Mutating an antibody Fv against a sigma-70 region 4 protein

The target was an RNA polymerase sigma-70 region 4 domain-containing protein from Bacillota.

Target sequence: MVDALASPADTLAEVEDTLFLEEALSVLTPQQQRVIIATVLNGATEYEVAKKLGISQPAVHRIKVRALNRLRKHLVPDGPDQPVGT

Starting Fv, numbered sequentially along each chain: VH: QVQLQESGPGLVKPSETLSVTCTVSGGSINSISFKWGWIRQPPGKGLEWIGSISPEGFTNYNPSLKSRVTISVDTSKNQFSLKLSSVTAADTAVYYCARLVLRLSLRRPLSVERWFDHWGQGTLVTVSS VL: DIQMTQSPSTLSASVGDSVTITCRASQSVSSYLAWYQQKPGKAPKLLIYKASTLQSGVPSRFSGSGSGTEFTLTISSLQPDDFATYYCQQGYSRSLTFGQGTKLEIK

This is the structural model for those sequences.
Amino acid sequence: MVDALASPADTLAEVEDTLFLEEALSVLTPQQQRVIIATVLNGATEYEVAKKLGISQPAVHRIKVRALNRLRKHLVPDGPDQPVGT
Amino acid sequence: QVQLQESGPGLVKPSETLSVTCTVSGGSINSISFKWGWIRQPPGKGLEWIGSISPEGFTNYNPSLKSRVTISVDTSKNQFSLKLSSVTAADTAVYYCARLVLRLSLRRPLSVERWFDHWGQGTLVTVSS
Amino acid sequence: DIQMTQSPSTLSASVGDSVTITCRASQSVSSYLAWYQQKPGKAPKLLIYKASTLQSGVPSRFSGSGSGTEFTLTISSLQPDDFATYYCQQGYSRSLTFGQGTKLEIK
């Protein structure tokens, strides 16, 4: 694994760890969009979202985590070998 | 390009409900990428945020007005509306609608940046006997 | 609520001057600070978001800086069109707040 994170480009990439909501929603599934909109954007608790969607709070949590991971991967340039499970 | 236009009665009696409607054109209010806000400005004074609504119906209200404010959306008419109950002379202001843009930061803790990129022209609502 | 305080309340300057307007937040708002220009009888117009990013179509003589609790708007080489009232707005909280405004008047 090459440590490219120590370069000046990695510092600039940290400054660019934001995205417009339109871009964020374009890479998420519809269910991921609903969870991110309700929790991150509008401040609903995972419990409140679970009740509204008719699923368990742990399921809402998993959807939220997967959505955030997808967004973070979207911001990292595609490389020849990306780590799994981190 | 999106355009916003406020409409409603320009005169409201004290203790009654102020009502303003914003019509959106050049874009869909049902776009989940944006929220929609109400801001007011008493004559000769500064800007005060009243509240915001998402197309899904999530609202955020200014805590100082929350007990009197209702914001609603009508996607079939491409409109969102403000109702402010129990008005007094202090509620006399120009009322603006505006589009709220959001930018998500993925650092821990997560955060969201919010600002208004398009504004309506404003409508004066006077509270008078 | 996060209180936003602008200074000065009124600023007099001449065409060609450079001026600076300050906005302070009662707690950190990161870089989530917007600036608006408003002329009499008109709606506010977005100038800057994220403290320093110019909105499309805004002349480069406008610039912004700051983070955390202290922010500045600088207008270099003032033009007649720049005499207006300026507002800052924090966008960090779901409960949005504006500064009270700075009126830039011709000397």

All structures and outcomes here were predicted rather than measured, so real binding may differ.

1. Heavy-chain p.Ser31Asn + p.Asn60Ser ranked higher than the starting Fv and became the reference, the design on which further mutations were made. Position 31 in CDR-H1 had no consistent target contact before or after, while position 60 in CDR-H2 gave up a faint touch on target Asn42. Light-chain Arg94 also lost its hydrogen bonds to the backbone of target Val40 and Leu41. These contacts do not explain the gain.

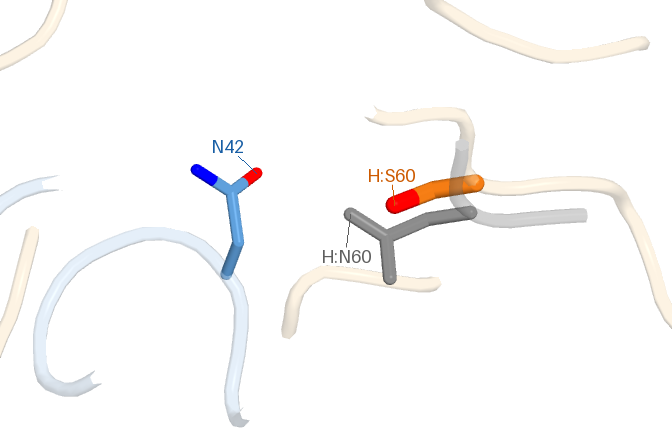
Heavy-chain p.Asn60Ser near target Asn42, with the old side chain in gray, the new one in orange and the target in blue. These views use one predicted model apiece and draw its polar contacts as dashes; the text counts only contacts that most of the models share.

2. With heavy-chain p.Lys35Asn + light-chain p.Arg94Ser, computed binding went down. Both positions kept their contacts with target Asn42, but the pose shifted. In CDR-H3, heavy-chain Leu102 and Leu106 lost their backbone hydrogen bonds to target Leu21 and Asp17, respectively. Fraying that pairing probably outweighed the new contacts, such as heavy-chain Phe58 against target Lys52.

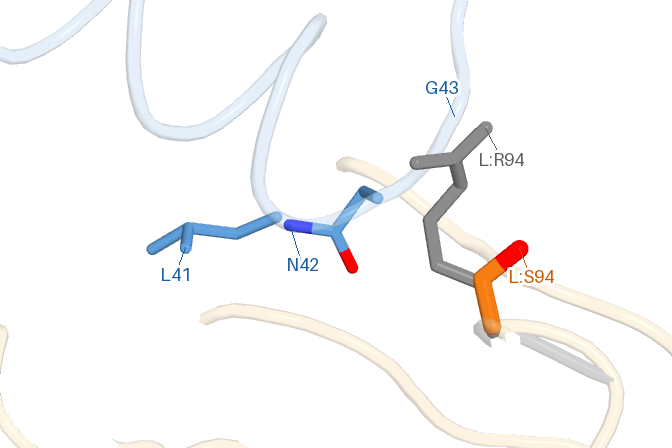
Light-chain p.Arg94Ser beside target Leu41, Asn42 and Gly43, with the old binder laid onto the new pose.

3. Heavy-chain p.Leu110Ser + p.Trp115Asp ranked far lower than the reference. Serine still reached target Leu68, but aspartate abandoned the contact that tryptophan had made with target Phe20. The binder moved, and heavy-chain Arg103 lost its hold on target Thr18 and Phe20. Small polar residues probably covered these hydrophobic surfaces poorly, though the cost cannot be divided between the two CDR-H3 mutations.

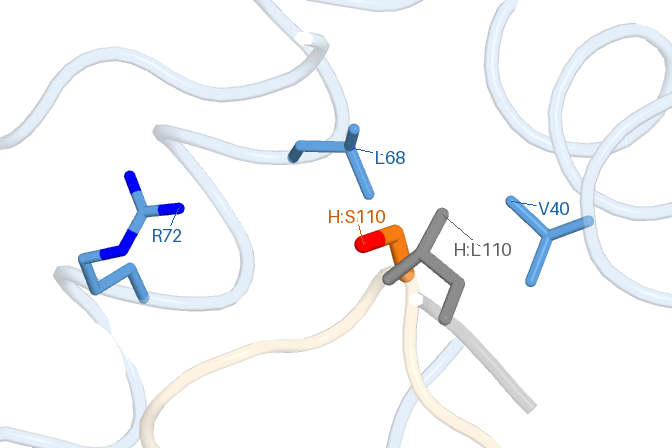
Heavy-chain p.Leu110Ser with target Val40, Leu68 and Arg72.

4. Computed binding fell sharply for heavy-chain p.Ser33Glu + p.Leu110Phe. Serine had rested against target Glu22; glutamate also reached Leu21 but put a second negative charge beside Glu22. Phenylalanine kept target Leu68 and added Arg72. Meanwhile, other binder residues lost contacts with target Leu19, Phe20 and Leu21. Charge repulsion, extra bulk or both could have been responsible.

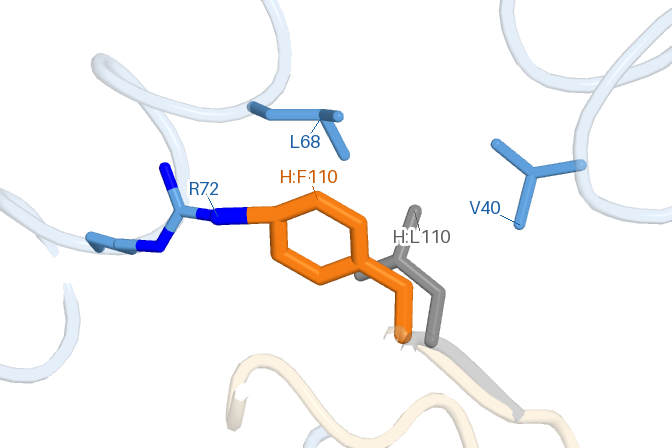
Heavy-chain p.Leu110Phe with target Val40, Leu68 and Arg72.

5. The design carrying heavy-chain p.Ile32Tyr + p.Ser33Thr ranked lower. Isoleucine had touched both Leu25 and Ile37 on the target's helices, whereas tyrosine kept only Ile37. Threonine added target Leu21 to the existing Glu22 contact, and heavy-chain Phe58 came away from target Ile37. An aliphatic side chain may fit position 32 more neatly than a flat ring, but that mutation was not tested alone.

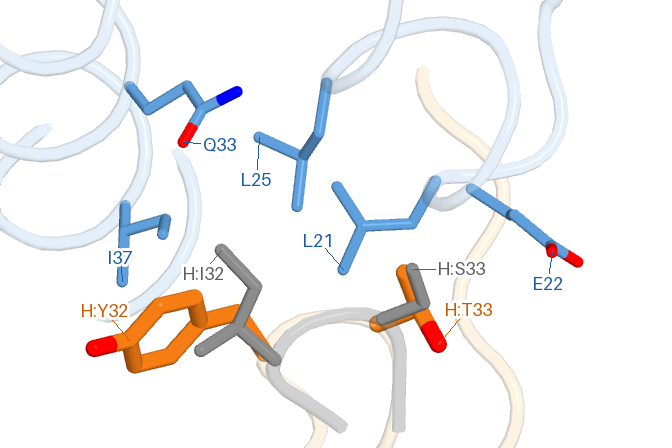
Heavy-chain p.Ile32Tyr + p.Ser33Thr among target Leu21, Glu22, Leu25, Gln33 and Ile37.

6. Heavy-chain p.Arg103Tyr + p.Leu106Phe sent computed binding far down. Arginine had hydrogen-bonded to target Thr18 and lain along Leu19 and Phe20, while tyrosine made no lasting contact. Phenylalanine retained leucine's contacts with target Leu71 and Leu75, but lost those with Leu19 and Arg72 and the backbone hydrogen bonds to Asp17 and Arg72. Heavy-chain Trp115 and light-chain Tyr49 also left target Phe20, suggesting a wider loosening along the target's strand.

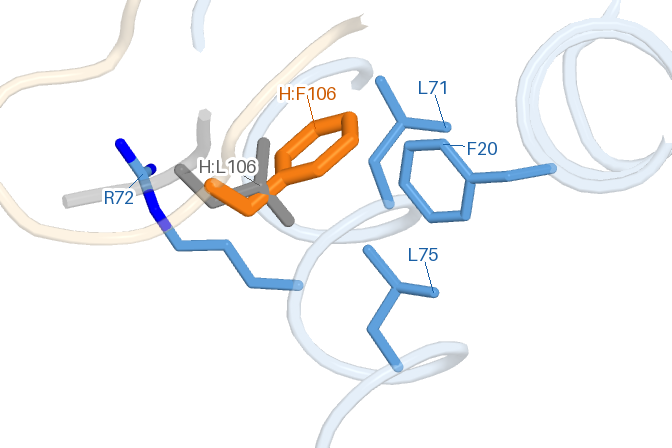
Heavy-chain p.Leu106Phe near target Phe20, Leu71, Arg72 and Leu75, with the old binder superposed on the new pose.

7. Heavy-chain p.Arg103Phe + p.Leu104Ser ranked far lower, and the binder could not be placed reliably. In the reference, the arginine engaged target Thr18 through Phe20, and the leucine met target Leu19 through both a backbone hydrogen bond and nonpolar contact. Serine can form the same backbone bond in principle, so one or both original side chains probably helped hold the pairing in place.

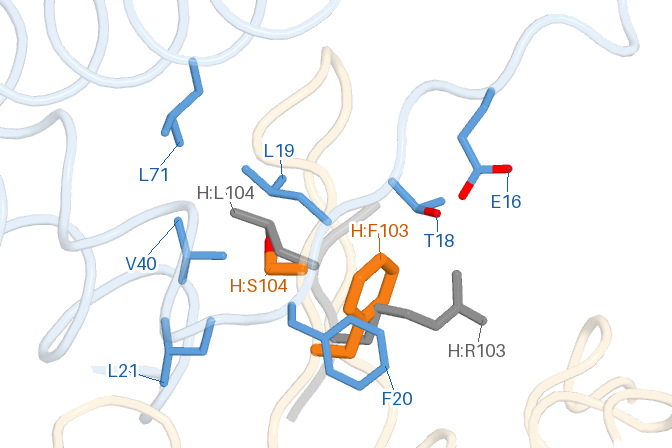
Heavy-chain p.Arg103Phe + p.Leu104Ser laid onto the earlier pose, near target Thr18, Leu19, Phe20 and Leu21.

8. On its own, heavy-chain p.Ser33Leu lowered computed binding. Leucine kept serine's contact with target Glu22 and extended to Leu21, as glutamate and threonine had. The pose changed, and heavy-chain Leu106 lost target Leu19. The likely lesson is that space at position 33 was limited, so a contact gained locally disturbed the fit elsewhere.

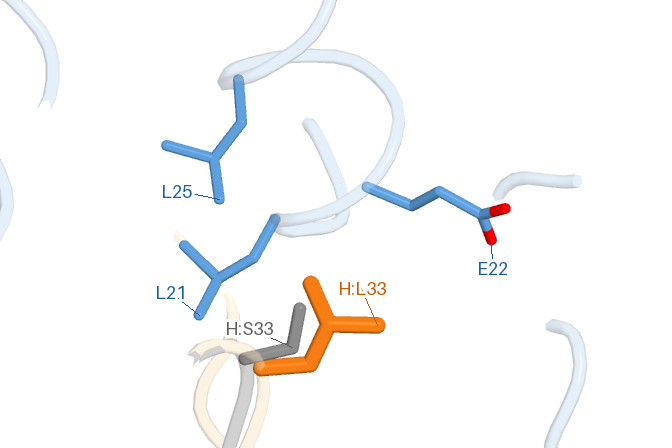
Heavy-chain p.Ser33Leu beside target Leu21, Glu22 and Leu25, with the old binder laid onto the new pose.

9. For heavy-chain p.Leu104His + p.Arg107Asn, the ranking dropped steeply and no trustworthy pose emerged. The leucine had sat against target Leu19, and the arginine had formed a salt bridge with target Asp17. Histidine is more polar than leucine, and neutral asparagine cannot make a salt bridge, so either could have mattered. This echoed design 7, which also made position 104 polar.

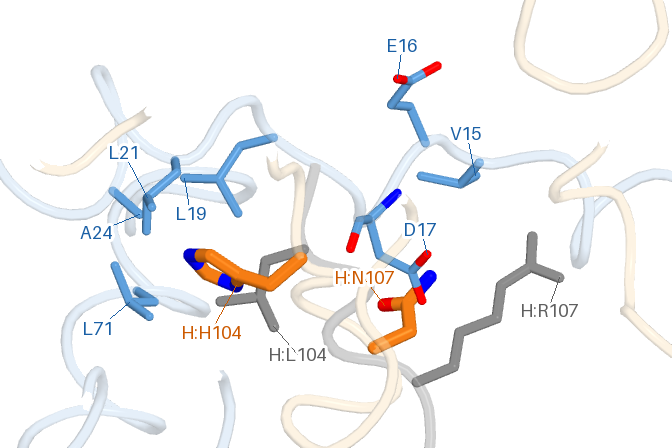
Heavy-chain p.Leu104His + p.Arg107Asn superposed on the earlier pose, near target Asp17, Leu19, Leu21 and Leu71.

10. Heavy-chain p.Phe58Trp left computed binding about the same and was not kept. Phenylalanine had contacted target Ile37, Ala38 and Asn42; the larger indole gave up Ile37 and reached Ala44 and Lys52. This CDR-H2 position seemed tolerant, with little to gain from covering more surface.

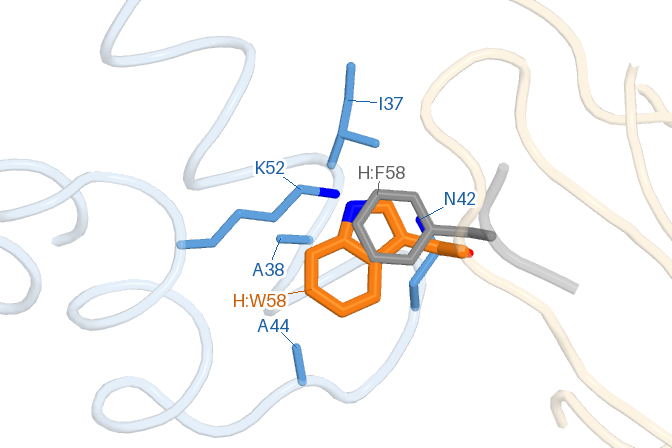
Heavy-chain p.Phe58Trp with target Ile37, Ala38, Asn42, Ala44 and Lys52.

11. The single mutation heavy-chain p.Glu56Asn ranked far lower. Glutamate had leaned on target Ile37, but the shorter, neutral asparagine had no stable contact, and heavy-chain Phe58 lost that same isoleucine. Length or charge may have helped position CDR-H2, although these modest contact changes do not fully account for so large a drop.

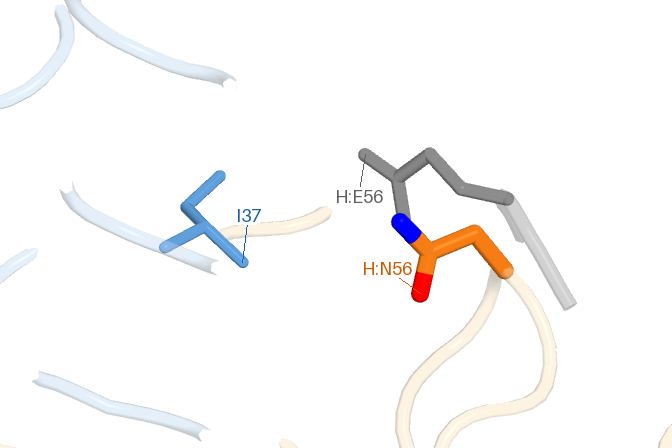
Heavy-chain p.Glu56Asn next to target Ile37.

12. Computed binding went far down with heavy-chain p.Leu102Val + p.Leu106Val. At 102, leucine had lain against target Leu21 and paired with its backbone, whereas valine only grazed the area in a shifted pose. At 106, valine kept the backbone hydrogen bonds and the contacts with target Leu71 and Arg72, but missed Leu19 and Leu75. Being hydrophobic was apparently not enough, and reach probably mattered at one or both sites.

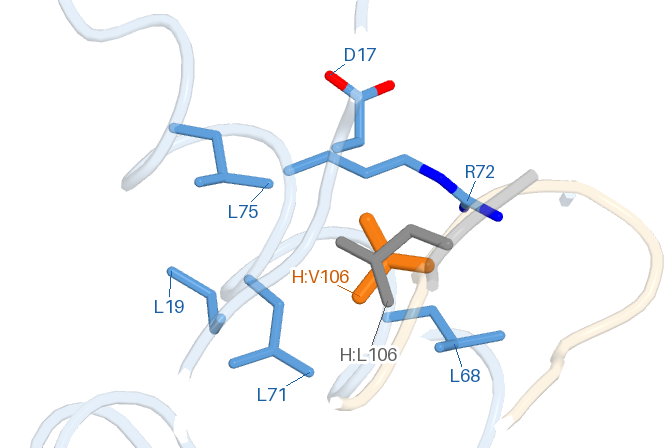
Heavy-chain p.Leu106Val among target Asp17, Leu19, Leu71, Arg72 and Leu75.

13. Heavy-chain p.Val112Tyr ranked far below the reference. Tyrosine preserved valine's contact with target Leu41 and added a hydrogen bond to its backbone. However, heavy-chain Phe58 lost target Ile37, and light-chain Arg94 lost target Asn42. The ring may have been too bulky here, at a cost the new hydrogen bond could not repay.

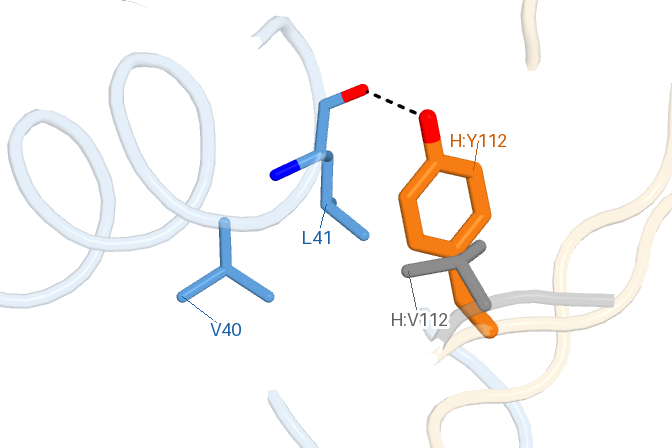
Heavy-chain p.Val112Tyr beside target Val40 and Leu41.

14. With heavy-chain p.Ser33Ala + p.Leu110Val, computed binding went up, and both mutations passed into the reference. Alanine stayed against target Glu22, as serine had. Valine kept leucine's contact with target Leu68 and added Val40. Compact nonpolar side chains plausibly suited both helical surfaces, but neither mutation can be credited alone.

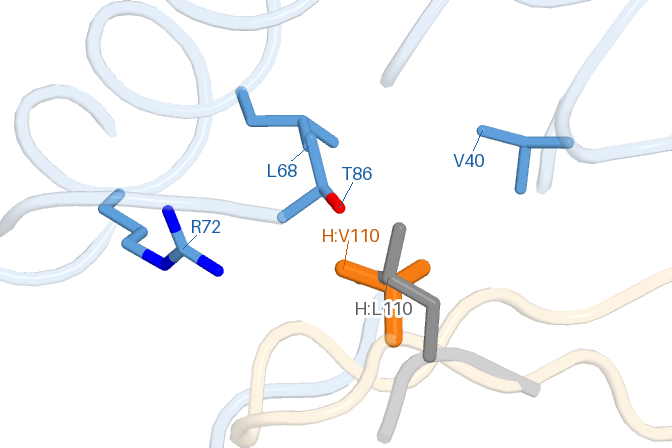
Heavy-chain p.Leu110Val with target Val40, Leu68, Arg72 and Thr86.

15. Heavy-chain p.Leu102Phe ranked higher and became the new reference. Like leucine, phenylalanine paired with the backbone of target Leu21 and touched both Leu21 and Leu41. Heavy-chain Asn31 gained a hydrogen bond to target Glu22, while heavy-chain Phe34 and Lys35 settled against target Glu22 and Leu41, respectively. Some contacts disappeared, including heavy-chain Leu106 with target Leu75. The ring probably filled this hydrophobic site better and helped seat CDR-H1, consistent with valine's poor reach in design 12.

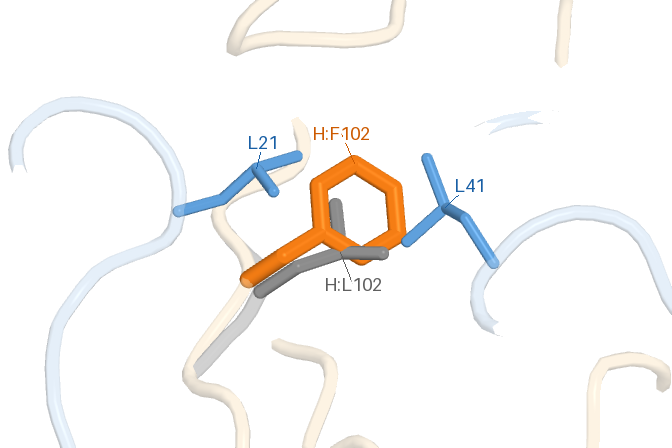
Heavy-chain p.Leu102Phe with target Leu21 and Leu41.

16. The ranking was essentially unchanged by heavy-chain p.Phe58Val, so the reference stayed as it was. Phenylalanine by then contacted only target Asn42, which valine merely brushed. Together with the tryptophan result, this suggested that side-chain size at 58 mattered little.

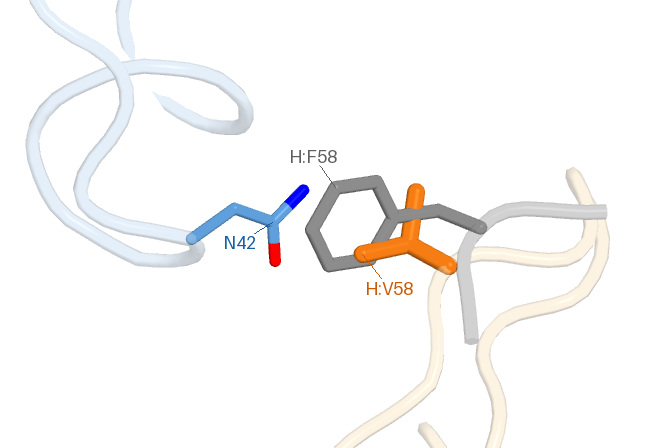
Heavy-chain p.Phe58Val near target Asn42.

17. Heavy-chain p.Ala33Trp + p.Val110Leu brought computed binding down. Tryptophan added a hydrogen bond to target Glu22 and a contact with Leu21, while leucine kept target Val40 and Leu68 and reached Lys64. Heavy-chain Asn31 and Phe34 both lost target Glu22, however, and heavy-chain Leu104 lost target Leu21. Crowding at 33 would fit the earlier designs, though the return to leucine at 110 may have contributed.

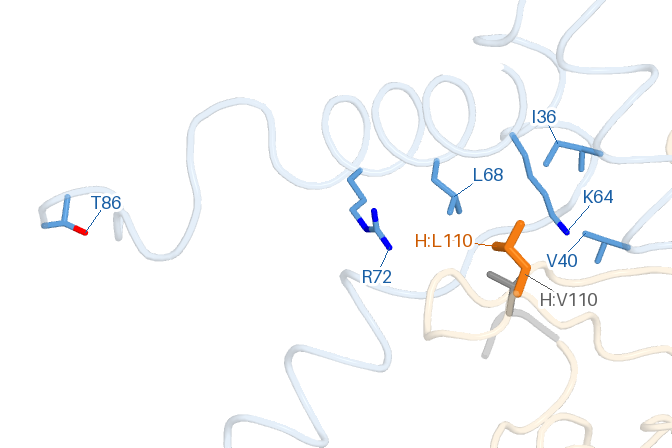
Heavy-chain p.Val110Leu among target Val40, Lys64, Leu68 and Arg72.

The best design overall was design 15, carrying heavy-chain p.Ser31Asn + p.Ser33Ala + p.Asn60Ser + p.Leu102Phe + p.Leu110Val with an unchanged light chain. It ranked far higher than the starting Fv, and its interface was predicted with confidence.

Final sequence: VH: QVQLQESGPGLVKPSETLSVTCTVSGGSINNIAFKWGWIRQPPGKGLEWIGSISPEGFTSYNPSLKSRVTISVDTSKNQFSLKLSSVTAADTAVYYCARLVFRLSLRRPVSVERWFDHWGQGTLVTVSS VL: DIQMTQSPSTLSASVGDSVTITCRASQSVSSYLAWYQQKPGKAPKLLIYKASTLQSGVPSRFSGSGSGTEFTLTISSLQPDDFATYYCQQGYSRSLTFGQGTKLEIK

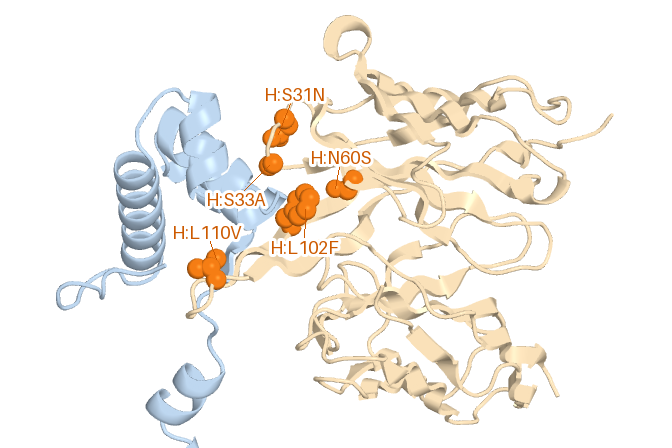
The whole final complex, with the target in pale blue, the binder in pale orange and the side chains that differ from the start as orange spheres.

For this target, the predictions favored a CDR-H3 running along the strand, with the backbones of heavy-chain 102, 104 and 106 bonded to target Leu21, Leu19 and Asp17. Phenylalanine was preferred at heavy-chain 102, against target Leu21 and Leu41, and was the only gain traced to a single mutation. Heavy-chain Arg103, Leu104, Leu106, Arg107 and Trp115 looked worth keeping, although each was changed only as part of a pair. The leucines and tryptophan offered hydrophobic cover for target Leu19 through Leu21, while the arginines offered polar partners for target Thr18 and Asp17.

Around that core, the predictions favored compact or aliphatic heavy-chain residues: alanine at 33 beside target Glu22, isoleucine at 32 against target Leu25 and Ile37, and valines at 110 and 112 over target Val40, Leu41 and Leu68. Heavy-chain Glu56 was best left alone, whereas position 58 accepted both larger and smaller hydrophobic residues. The heavy-chain changes to avoid were added bulk at 33 or 112 and, on the evidence of paired mutations, polar or shortened replacements for the hydrophobic residues along the strand. Extra contacts did not raise computed binding when they came with a loosened backbone pairing.